Q: The target is a DUF2750 domain-containing protein from Bacillota.

Target sequence: MNQQEFDSVLKQPSAIRYEYFIKKVADYEEVWGLFDAGWATADDGQGNLCIPFFPREEFAKHCAVAEWSRYKPKSIDLYSFIETWLAGMKKDNLKASIFPTNTNTAIVEIDILVTDLHTELEKYE

Starting antibody Fv, numbered sequentially along each chain: VH: QVQLVQSGAEVKKPGASVKVSCKASGYTSNLSPLVWVRQAPGQGLEWMGDLNPYDDELFYSENFKGRVTMTRDTSTSTVYMELSSLRSEDTAVYYCARGNTFSGAIDHWGQGTLVTVSS VL: DIQMTQSPSSLSASVGDRVTITCQASQDAFNKLSWYQQKPGKAPKLLIYYTNRLEDGVPSRFSGSGSGQDYTLTISSLQPEDFATYYCLQPANSQLTFGQGTKLEIK

Computed backbone of the complex, before any changes:
């Protein structure tokens, strides 16, 4: 991805970055997180734990700073993400933090994220 | 119900190797790393390594300096931990256990395998 | 590597007492701390994960708290079955590290 696209996407509101995430992970069939013997977590400021996910490696690496500086980008196959990761997160009462930046993120309920991913995947059938 | 059943006790001489097996039943594969932990007599718990079933990625404790090898047989749902170049201080109970890839917690433990290293 | 300092190493208490055990990490553990109980001759048992989440089947007299580098396990009213050794665990830096343990004995 070129630098102009990278910078432009990072400046978008979280709702637009969420739509970008859905489109890109459906197209490339992979999701990126931050991993260091476990997946990175964040608190949403209301006592909920969230797992950050990114549409591309470069965006995950960009967030590997401060408390996440020890973490490295790691990909998850999209179908394993939907069938296994999101199901496990729901069981553990975890939310998804979709495409965070240093200023904001989209905190998404698991069932909504699953629905949006399935809807986007239907475009490739 | 998750069950982790380990192989039986072993007695080894210094310099030998030991291979402990752990057979999982009810084990769901992609969210539950298999973890190895040991405990010497009268001592605390020591993490040895874990196997991520999602991609078979392995993490080893630096304390064993490459003496630990973990392998998996998916056809029998069995994981093996081999410790080489045994020393008397390797006398311990060896546990396999189920981890959680999100919290890092260990939520289910095998019964333990006593390995005794003596001349 | 992260060091875990668990305190106290041993503790004598009576049934009905409130007991507090602490773990201090050398770096921020980011609330990924878990607590285990071990009775003699038995495998450890998970009590608390993510600092303050109670594992299913664990009595509500057990609770956890903390943040950053400092974490606490509390037993609000000690029962006879609670006399055991307790361990904390943190998973940071791809190296799982246990505290050295706290032996809780009957007074």
């Amino acid at each position: 991805m070129n630098q102009q696209e990278f910078d432009s996407v990072l400046k978008q509101p979280s709702a637009i970055r969420y739509e970008y995430f859905i489109k890109k992970v459906a197209d490339y069939e992979e999701v990126w997180g931050l991993f260091d013997a476990g997946w990175a977590t964040a608190d949403d400021g209301q006592g909920n734990l969230c797992i950050p996910f990114f549409p591309r490696e470069e965006f995950a690496k960009h967030c590997a700073v401060a408390e996440w500086s020890r973490y490295k980008p790691k990909s998850i196959d999209l179908y394993s993400f939907i069938e296994t990761w999101l199901a496990g997160m729901k069981k553990d009462n975890l939310k998804a933090s979709i495409f965070p930046t240093n200023t904001n993120t989209a905190i998404v309920e698991i069932d909504i994220l699953v629905t949006d991913l399935h809807t986007e995947l239907e475009k490739y059938e | 119900q998750v069950q982790l059943v380990q192989s039986g006790a072993e007695v080894k001489k210094p310099g030998a190797s030991v291979k402990v097996s752990c057979k999982a039943s009810g084990y769901t594969s992609n969210l539950s790393p298999l973890v190895w932990v040991r405990q010497a007599p009268g001592q605390g718990l020591e993490w040895m390594g874990d196997l991520n079933p999602y991609d078979d990625e392995l993490f080893y404790s630096e304390n064993f300096k490459g003496r630990v090898t973990m392998t998996r047989d998916t056809s029998t749902s069995t994981v093996y931990m081999e410790l080489s170049s045994l020393r008397s201080e390797d006398t311990a109970v060896y546990y396999c256990a189920r981890g959680n890839t999100f919290s890092g917690a260990i939520d289910h433990w095998g019964q333990g395998t006593l390995v005794t290293v003596s001349s | 590597d992260i060091q875990m300092t668990q305190s106290p190493s041993s503790l004598s208490a009576s049934v009905g007492d409130r007991v507090t055990i602490t773990c201090q990490a050398s770096q921020d553990a980011f609330n990924k701390l878990s607590w285990y109980q071990q009775k003699p001759g038995k495998a450890p048992k998970l009590l608390i994960y993510y600092t303050n989440r109670l594992e299913d089947g664990v009595p509500s007299r057990f609770s956890g708290s903390g943040s950053g580098q400092d974490y606490t396990l509390t037993i609000s009213s000690l029962q006879p079955e609670d006399f055991a050794t307790y361990y904390c665990l943190q998973p940071a830096n791809s190296q799982l590290t246990f505290g050295q343990g706290t032996k809780l004995e009957i007074k």

A: All structures and binding outcomes here are predictions, with no affinity measurements behind them.

Q: Heavy-chain Y54 meets target W85 and the D77 backbone; light-chain K32 meets target T41 and the W39 backbone. What does Y54E+K32H do?

A: It ranks better and becomes the baseline. H32 keeps the W39 hydrogen bond and adds bonds to target R70 and Y71, while E54 only grazes S80 and W85. Light-chain Q27 and N93 lose R70. Removing a positive charge near that arginine may help, but neither replacement is tested alone.

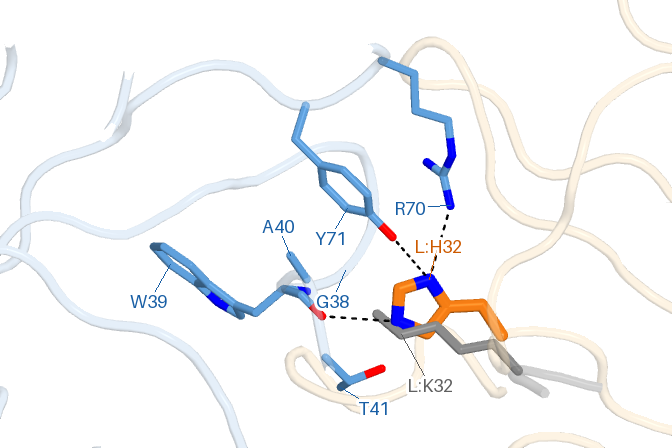
Light-chain K32H near target W39, T41, R70 and Y71, with the old side chain gray, the new one orange and the target blue. Dashes in these pictures mark polar contacts in a single prediction; only those that persist from model to model count as bonds in the text.

Q: Light-chain N31, in CDR-L1, hydrogen-bonds to target T41. What about N31Y?

A: This ranks better and is carried forward. Y31 lies against target A42, D43 and L49, and light-chain H32 switches its bond from Y71 to T41. The ring probably covers surface that asparagine cannot reach.

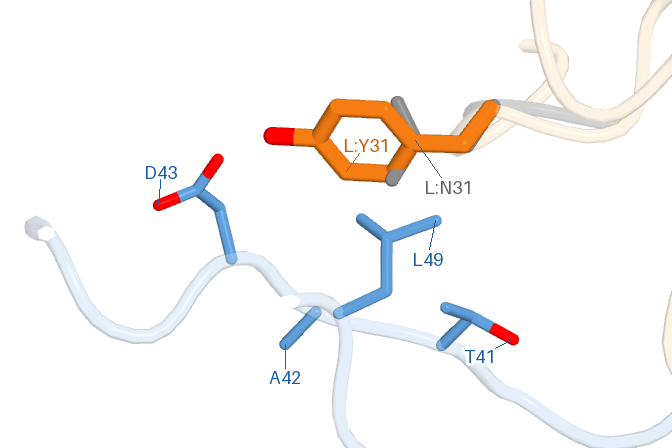
Light-chain N31Y with target T41, A42, D43 and L49.

Q: Heavy-chain E57 forms a salt bridge with target K74, and heavy-chain T101 hydrogen-bonds to W39 and touches W85. And E57P+T101L?

A: The pair ranks worse. L101 trades W39 for F35 while keeping W85, P57 makes no lasting contact, and heavy-chain D55 also loses its bridge to K74. Lost charge pairing is a plausible cause, though the replacements are not separated.

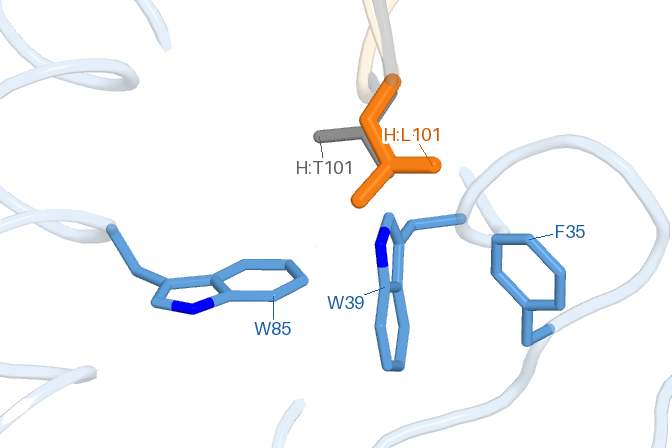
Heavy-chain T101L with target F35, W39 and W85.

Q: Light-chain P91 rests against target A37. How does P91A fare?

A: It ranks far worse, with no reliable binding pose. One small contact hardly explains that; proline's rigidity may hold CDR-L3 in shape.

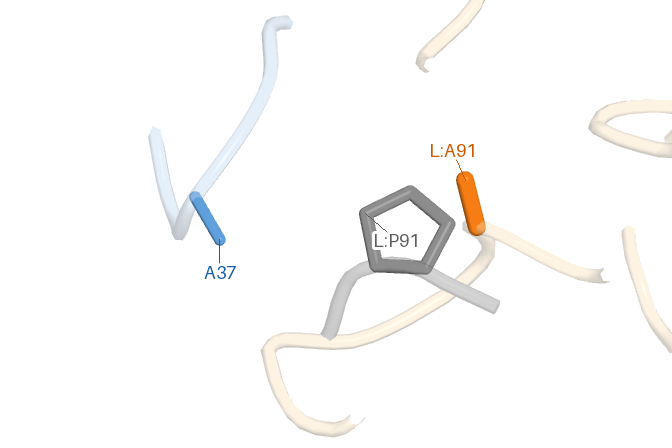
Light-chain P91A beside target A37.

Q: The backbone of light-chain N93 hydrogen-bonds to target D36. What happens with N93F?

A: The ranking holds about level, so the baseline stays. The backbone bond survives, and both F93 and light-chain A92 lean on target R70, without evident benefit.

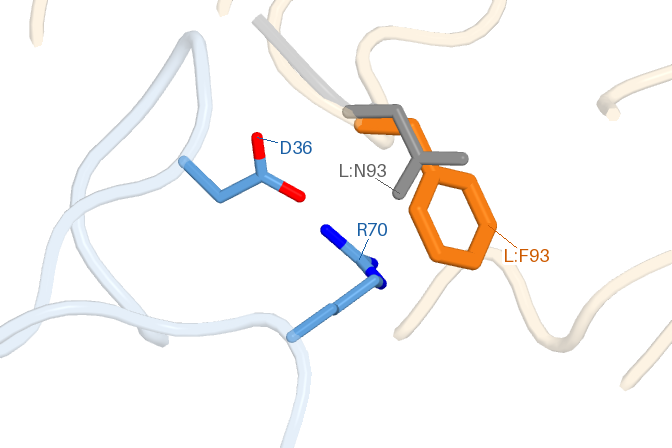
Light-chain N93F with target D36 and R70.

Q: Light-chain A29 just brushes target R70. What about A29L?

A: That ranks far worse, and the complex cannot be placed confidently. Leucine may be too bulky for this part of CDR-L1.

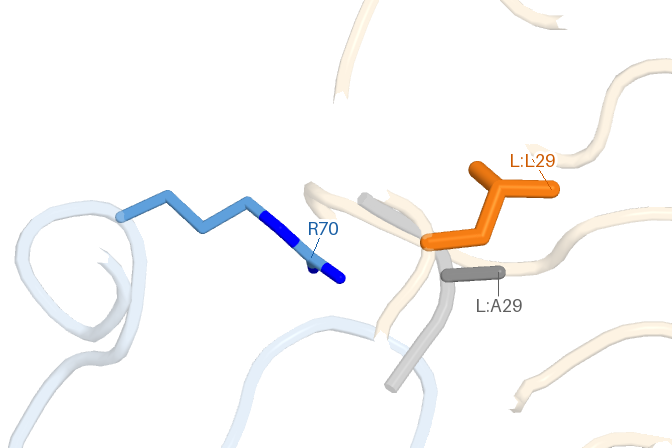
Light-chain A29L near target R70, overlaid on the baseline's pose.

Q: Heavy-chain F102, in CDR-H3, sits among target I51, W85, G88, M89 and L94. What does F102N do?

A: It ranks far worse. N102 touches W85 and W39, bonding to the latter through the backbone, but leaves the rest of the pocket. Heavy-chain N100 and T101 lose hydrogen bonds too. A small polar amide seems a poor filler for this greasy hollow.

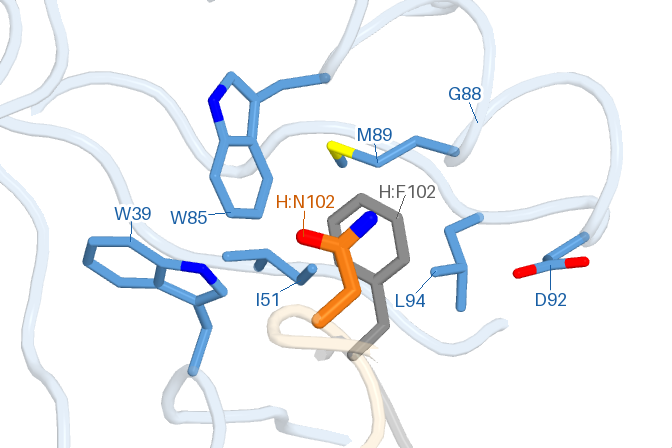
Heavy-chain F102N with target W39, I51, W85, G88, M89 and L94.

Q: Light-chain F30 contacts target E67, W68 and Y71. And F30L?

A: This variant ranks better and becomes the baseline. L30 keeps E67 and Y71 but gives up W68, while light-chain A92 settles against target R70. The smaller side chain may let the neighboring loops fit more comfortably.

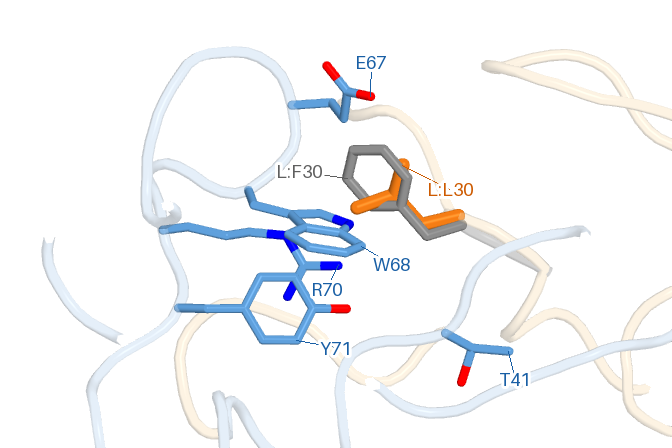
Light-chain F30L with target E67, W68, R70 and Y71.

Q: Heavy-chain D107 has no persistent contact with the target. How does D107A compare?

A: It ranks about the same and is not kept. A107 is also out of reach, and a new bond from light-chain Y50 to target T41 brings no clear gain.

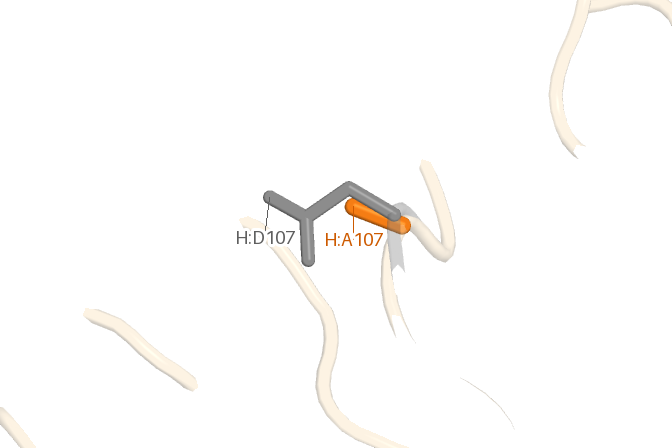
Heavy-chain D107A, with no target residue close enough to draw.

Q: Heavy-chain G104 skims target A37, and the light-chain S94 backbone bonds to target D36. What about G104N+S94G?

A: Together they rank worse. G94 keeps its bond, and N104 reaches target G38 and the W39 backbone. However, heavy-chain T101 loses a bond to W39 and light-chain Y31 leaves D43, so the added bulk may disturb the fit.

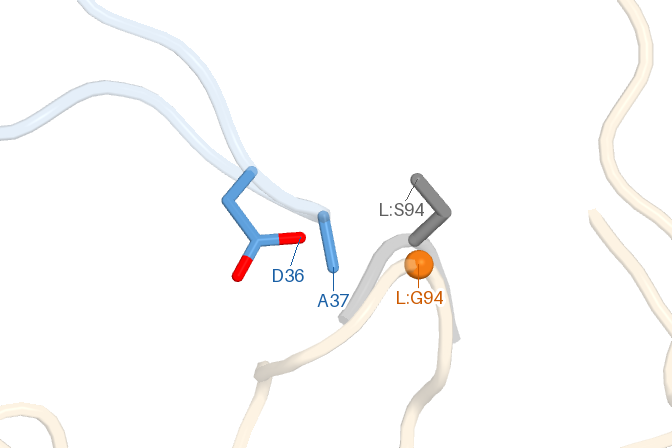
Light-chain S94G with target D36 and A37.

Q: Heavy-chain T101 bonds to target W39, and light-chain S94 to D36. What does T101I+S94G give?

A: The ranking is essentially unchanged, and the baseline stands. I101 lies against target W85 instead, while G94 still bonds to D36. Hydrophobic contact may offset the lost W39 bonds.

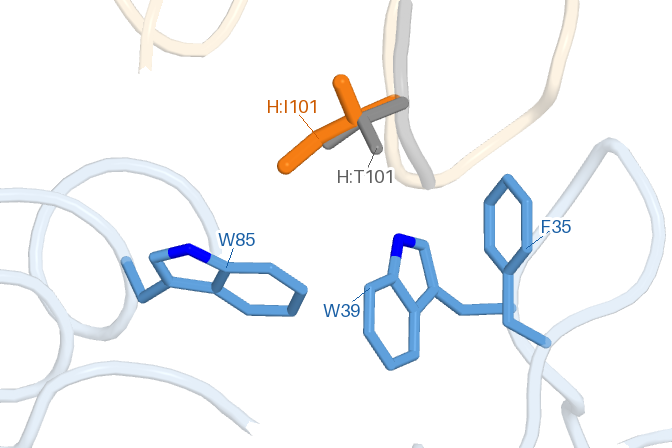
Heavy-chain T101I with target F35, W39 and W85.

Q: Heavy-chain S29 lightly touches target T84, and light-chain P91 contacts A37. And S29G+P91F?

A: They rank far worse, yielding no dependable pose. Given P91A, losing the proline is the likelier cause, though S29G could contribute.

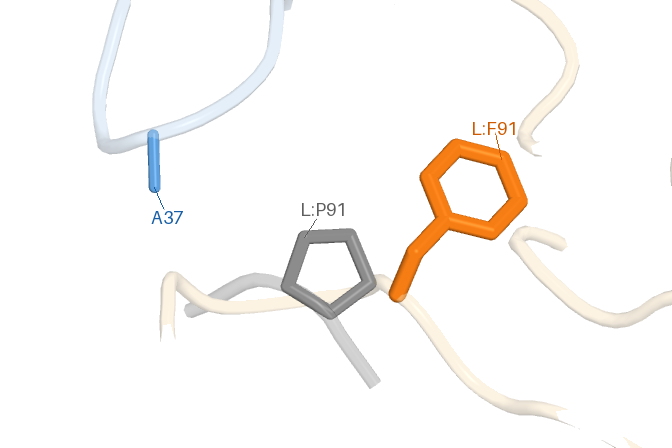
Light-chain P91F beside target A37.

Q: Heavy-chain E54 bonds to target S80 and touches W85 in the baseline, while heavy-chain F102 occupies the hydrophobic pocket. What about E54M+F102A?

A: This ranks far worse, and its placement is uncertain. Alanine would leave the pocket largely empty, which fits the F102N result, but the share due to E54M is unknown.

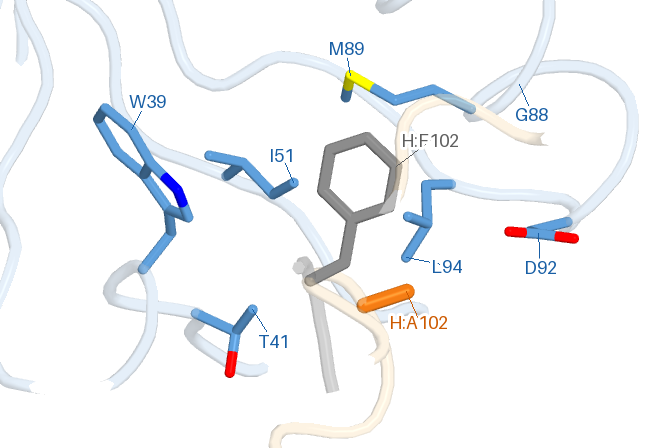
Heavy-chain F102A with target I51, G88, M89 and L94.

Q: Heavy-chain G104 makes only glancing contact with target A37. How does G104L do?

A: It ranks worse, even though L104 presses against A37 and G38. Space may be tight, or the loop may need glycine's backbone freedom.

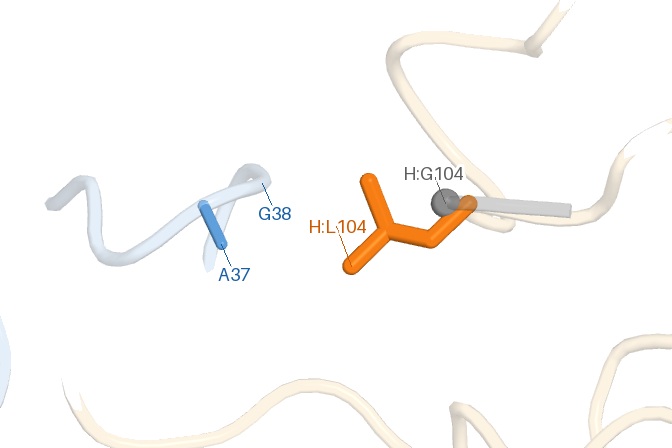
Heavy-chain G104L with target A37 and G38.

Q: What about light-chain S94G alone, where the backbone bonds to target D36?

A: The ranking barely moves, so it is not adopted. Glycine makes the same bond, suggesting that the serine side chain is dispensable.

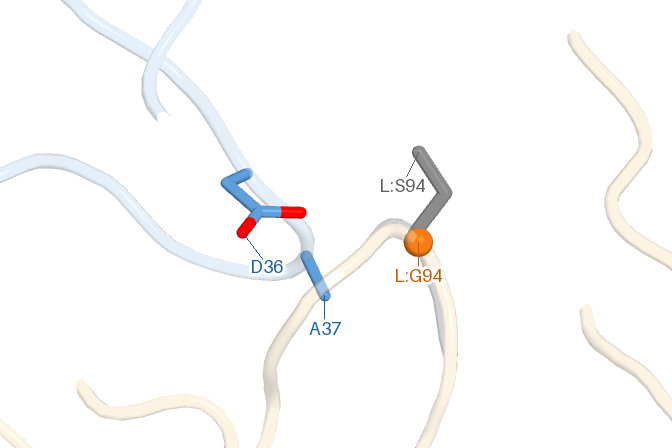
Light-chain S94G with target D36 and A37.

Q: And heavy-chain G104N alone, at the edge of target A37?

A: It ranks worse despite a new hydrogen bond to the A37 backbone. That points to G104N as the liability in G104N+S94G. Polar and hydrophobic replacements both seem to fit less well than glycine.

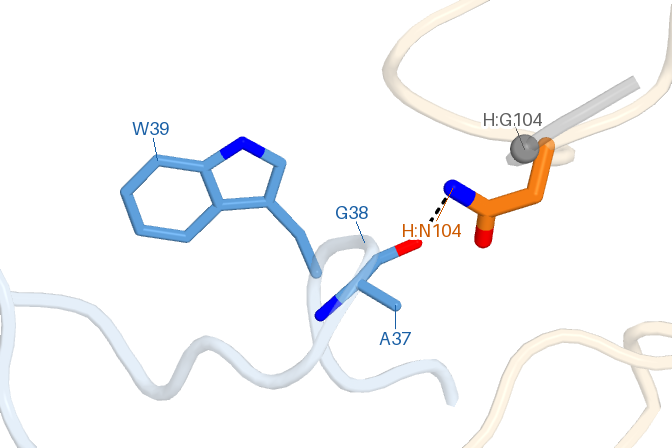
Heavy-chain G104N with target A37, G38 and W39.

Q: Light-chain Y50, in CDR-L2, lies across target T41, L49 and L94. What does Y50M do?

A: The variant ranks far worse. M50 keeps T41 and L49 but loses L94, which also lines the pocket for heavy-chain F102. A flat, rigid ring probably covers this patch better than a flexible chain.

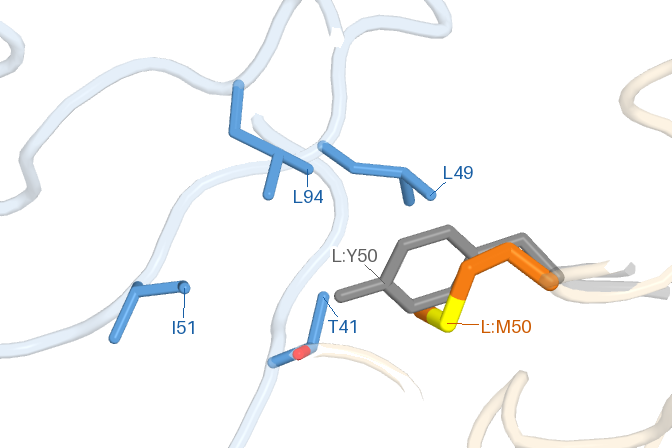
Light-chain Y50M with target T41, L49, I51 and L94.

Q: Which design is best overall?

A: The one carrying heavy-chain Y54E and light-chain F30L+N31Y+K32H. It ranks far better than the start, with a confidently predicted interface.

Final sequence: VH: QVQLVQSGAEVKKPGASVKVSCKASGYTSNLSPLVWVRQAPGQGLEWMGDLNPEDDELFYSENFKGRVTMTRDTSTSTVYMELSSLRSEDTAVYYCARGNTFSGAIDHWGQGTLVTVSS VL: DIQMTQSPSSLSASVGDRVTITCQASQDALYHLSWYQQKPGKAPKLLIYYTNRLEDGVPSRFSGSGSGQDYTLTISSLQPEDFATYYCLQPANSQLTFGQGTKLEIK

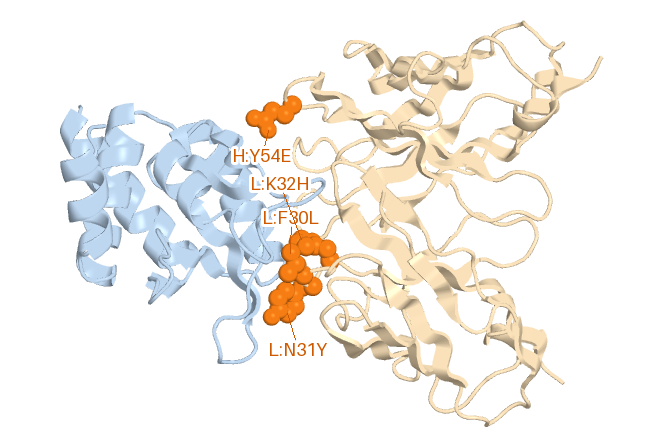
The final complex, with the target pale blue, the binder pale orange and the side chains changed from the start as orange spheres.

Q: What does this target want from a binder?

A: The predictions favor aromatic rings on its hydrophobic surface: heavy-chain F102 in the pocket of target I51, W85, G88, M89 and L94, light-chain Y50 over L49 and L94, and light-chain Y31 across T41 to D43 and L49. Leucine suits light-chain position 30, against target E67 and Y71.

Polar contacts surround these in the modelled complex. Light-chain H32 bonds to target W39 and T41, and the CDR-L3 backbone to D36. Heavy-chain E54, E57 and N100 pair with target S80, K74 and D92, respectively, though their individual value is untested.

The predictions also favor keeping light-chain P91, and keeping light-chain A29 and heavy-chain G104 small. They argue against trading away the rings at heavy-chain 102 and light-chain 50, or adding bulk merely to gain contacts.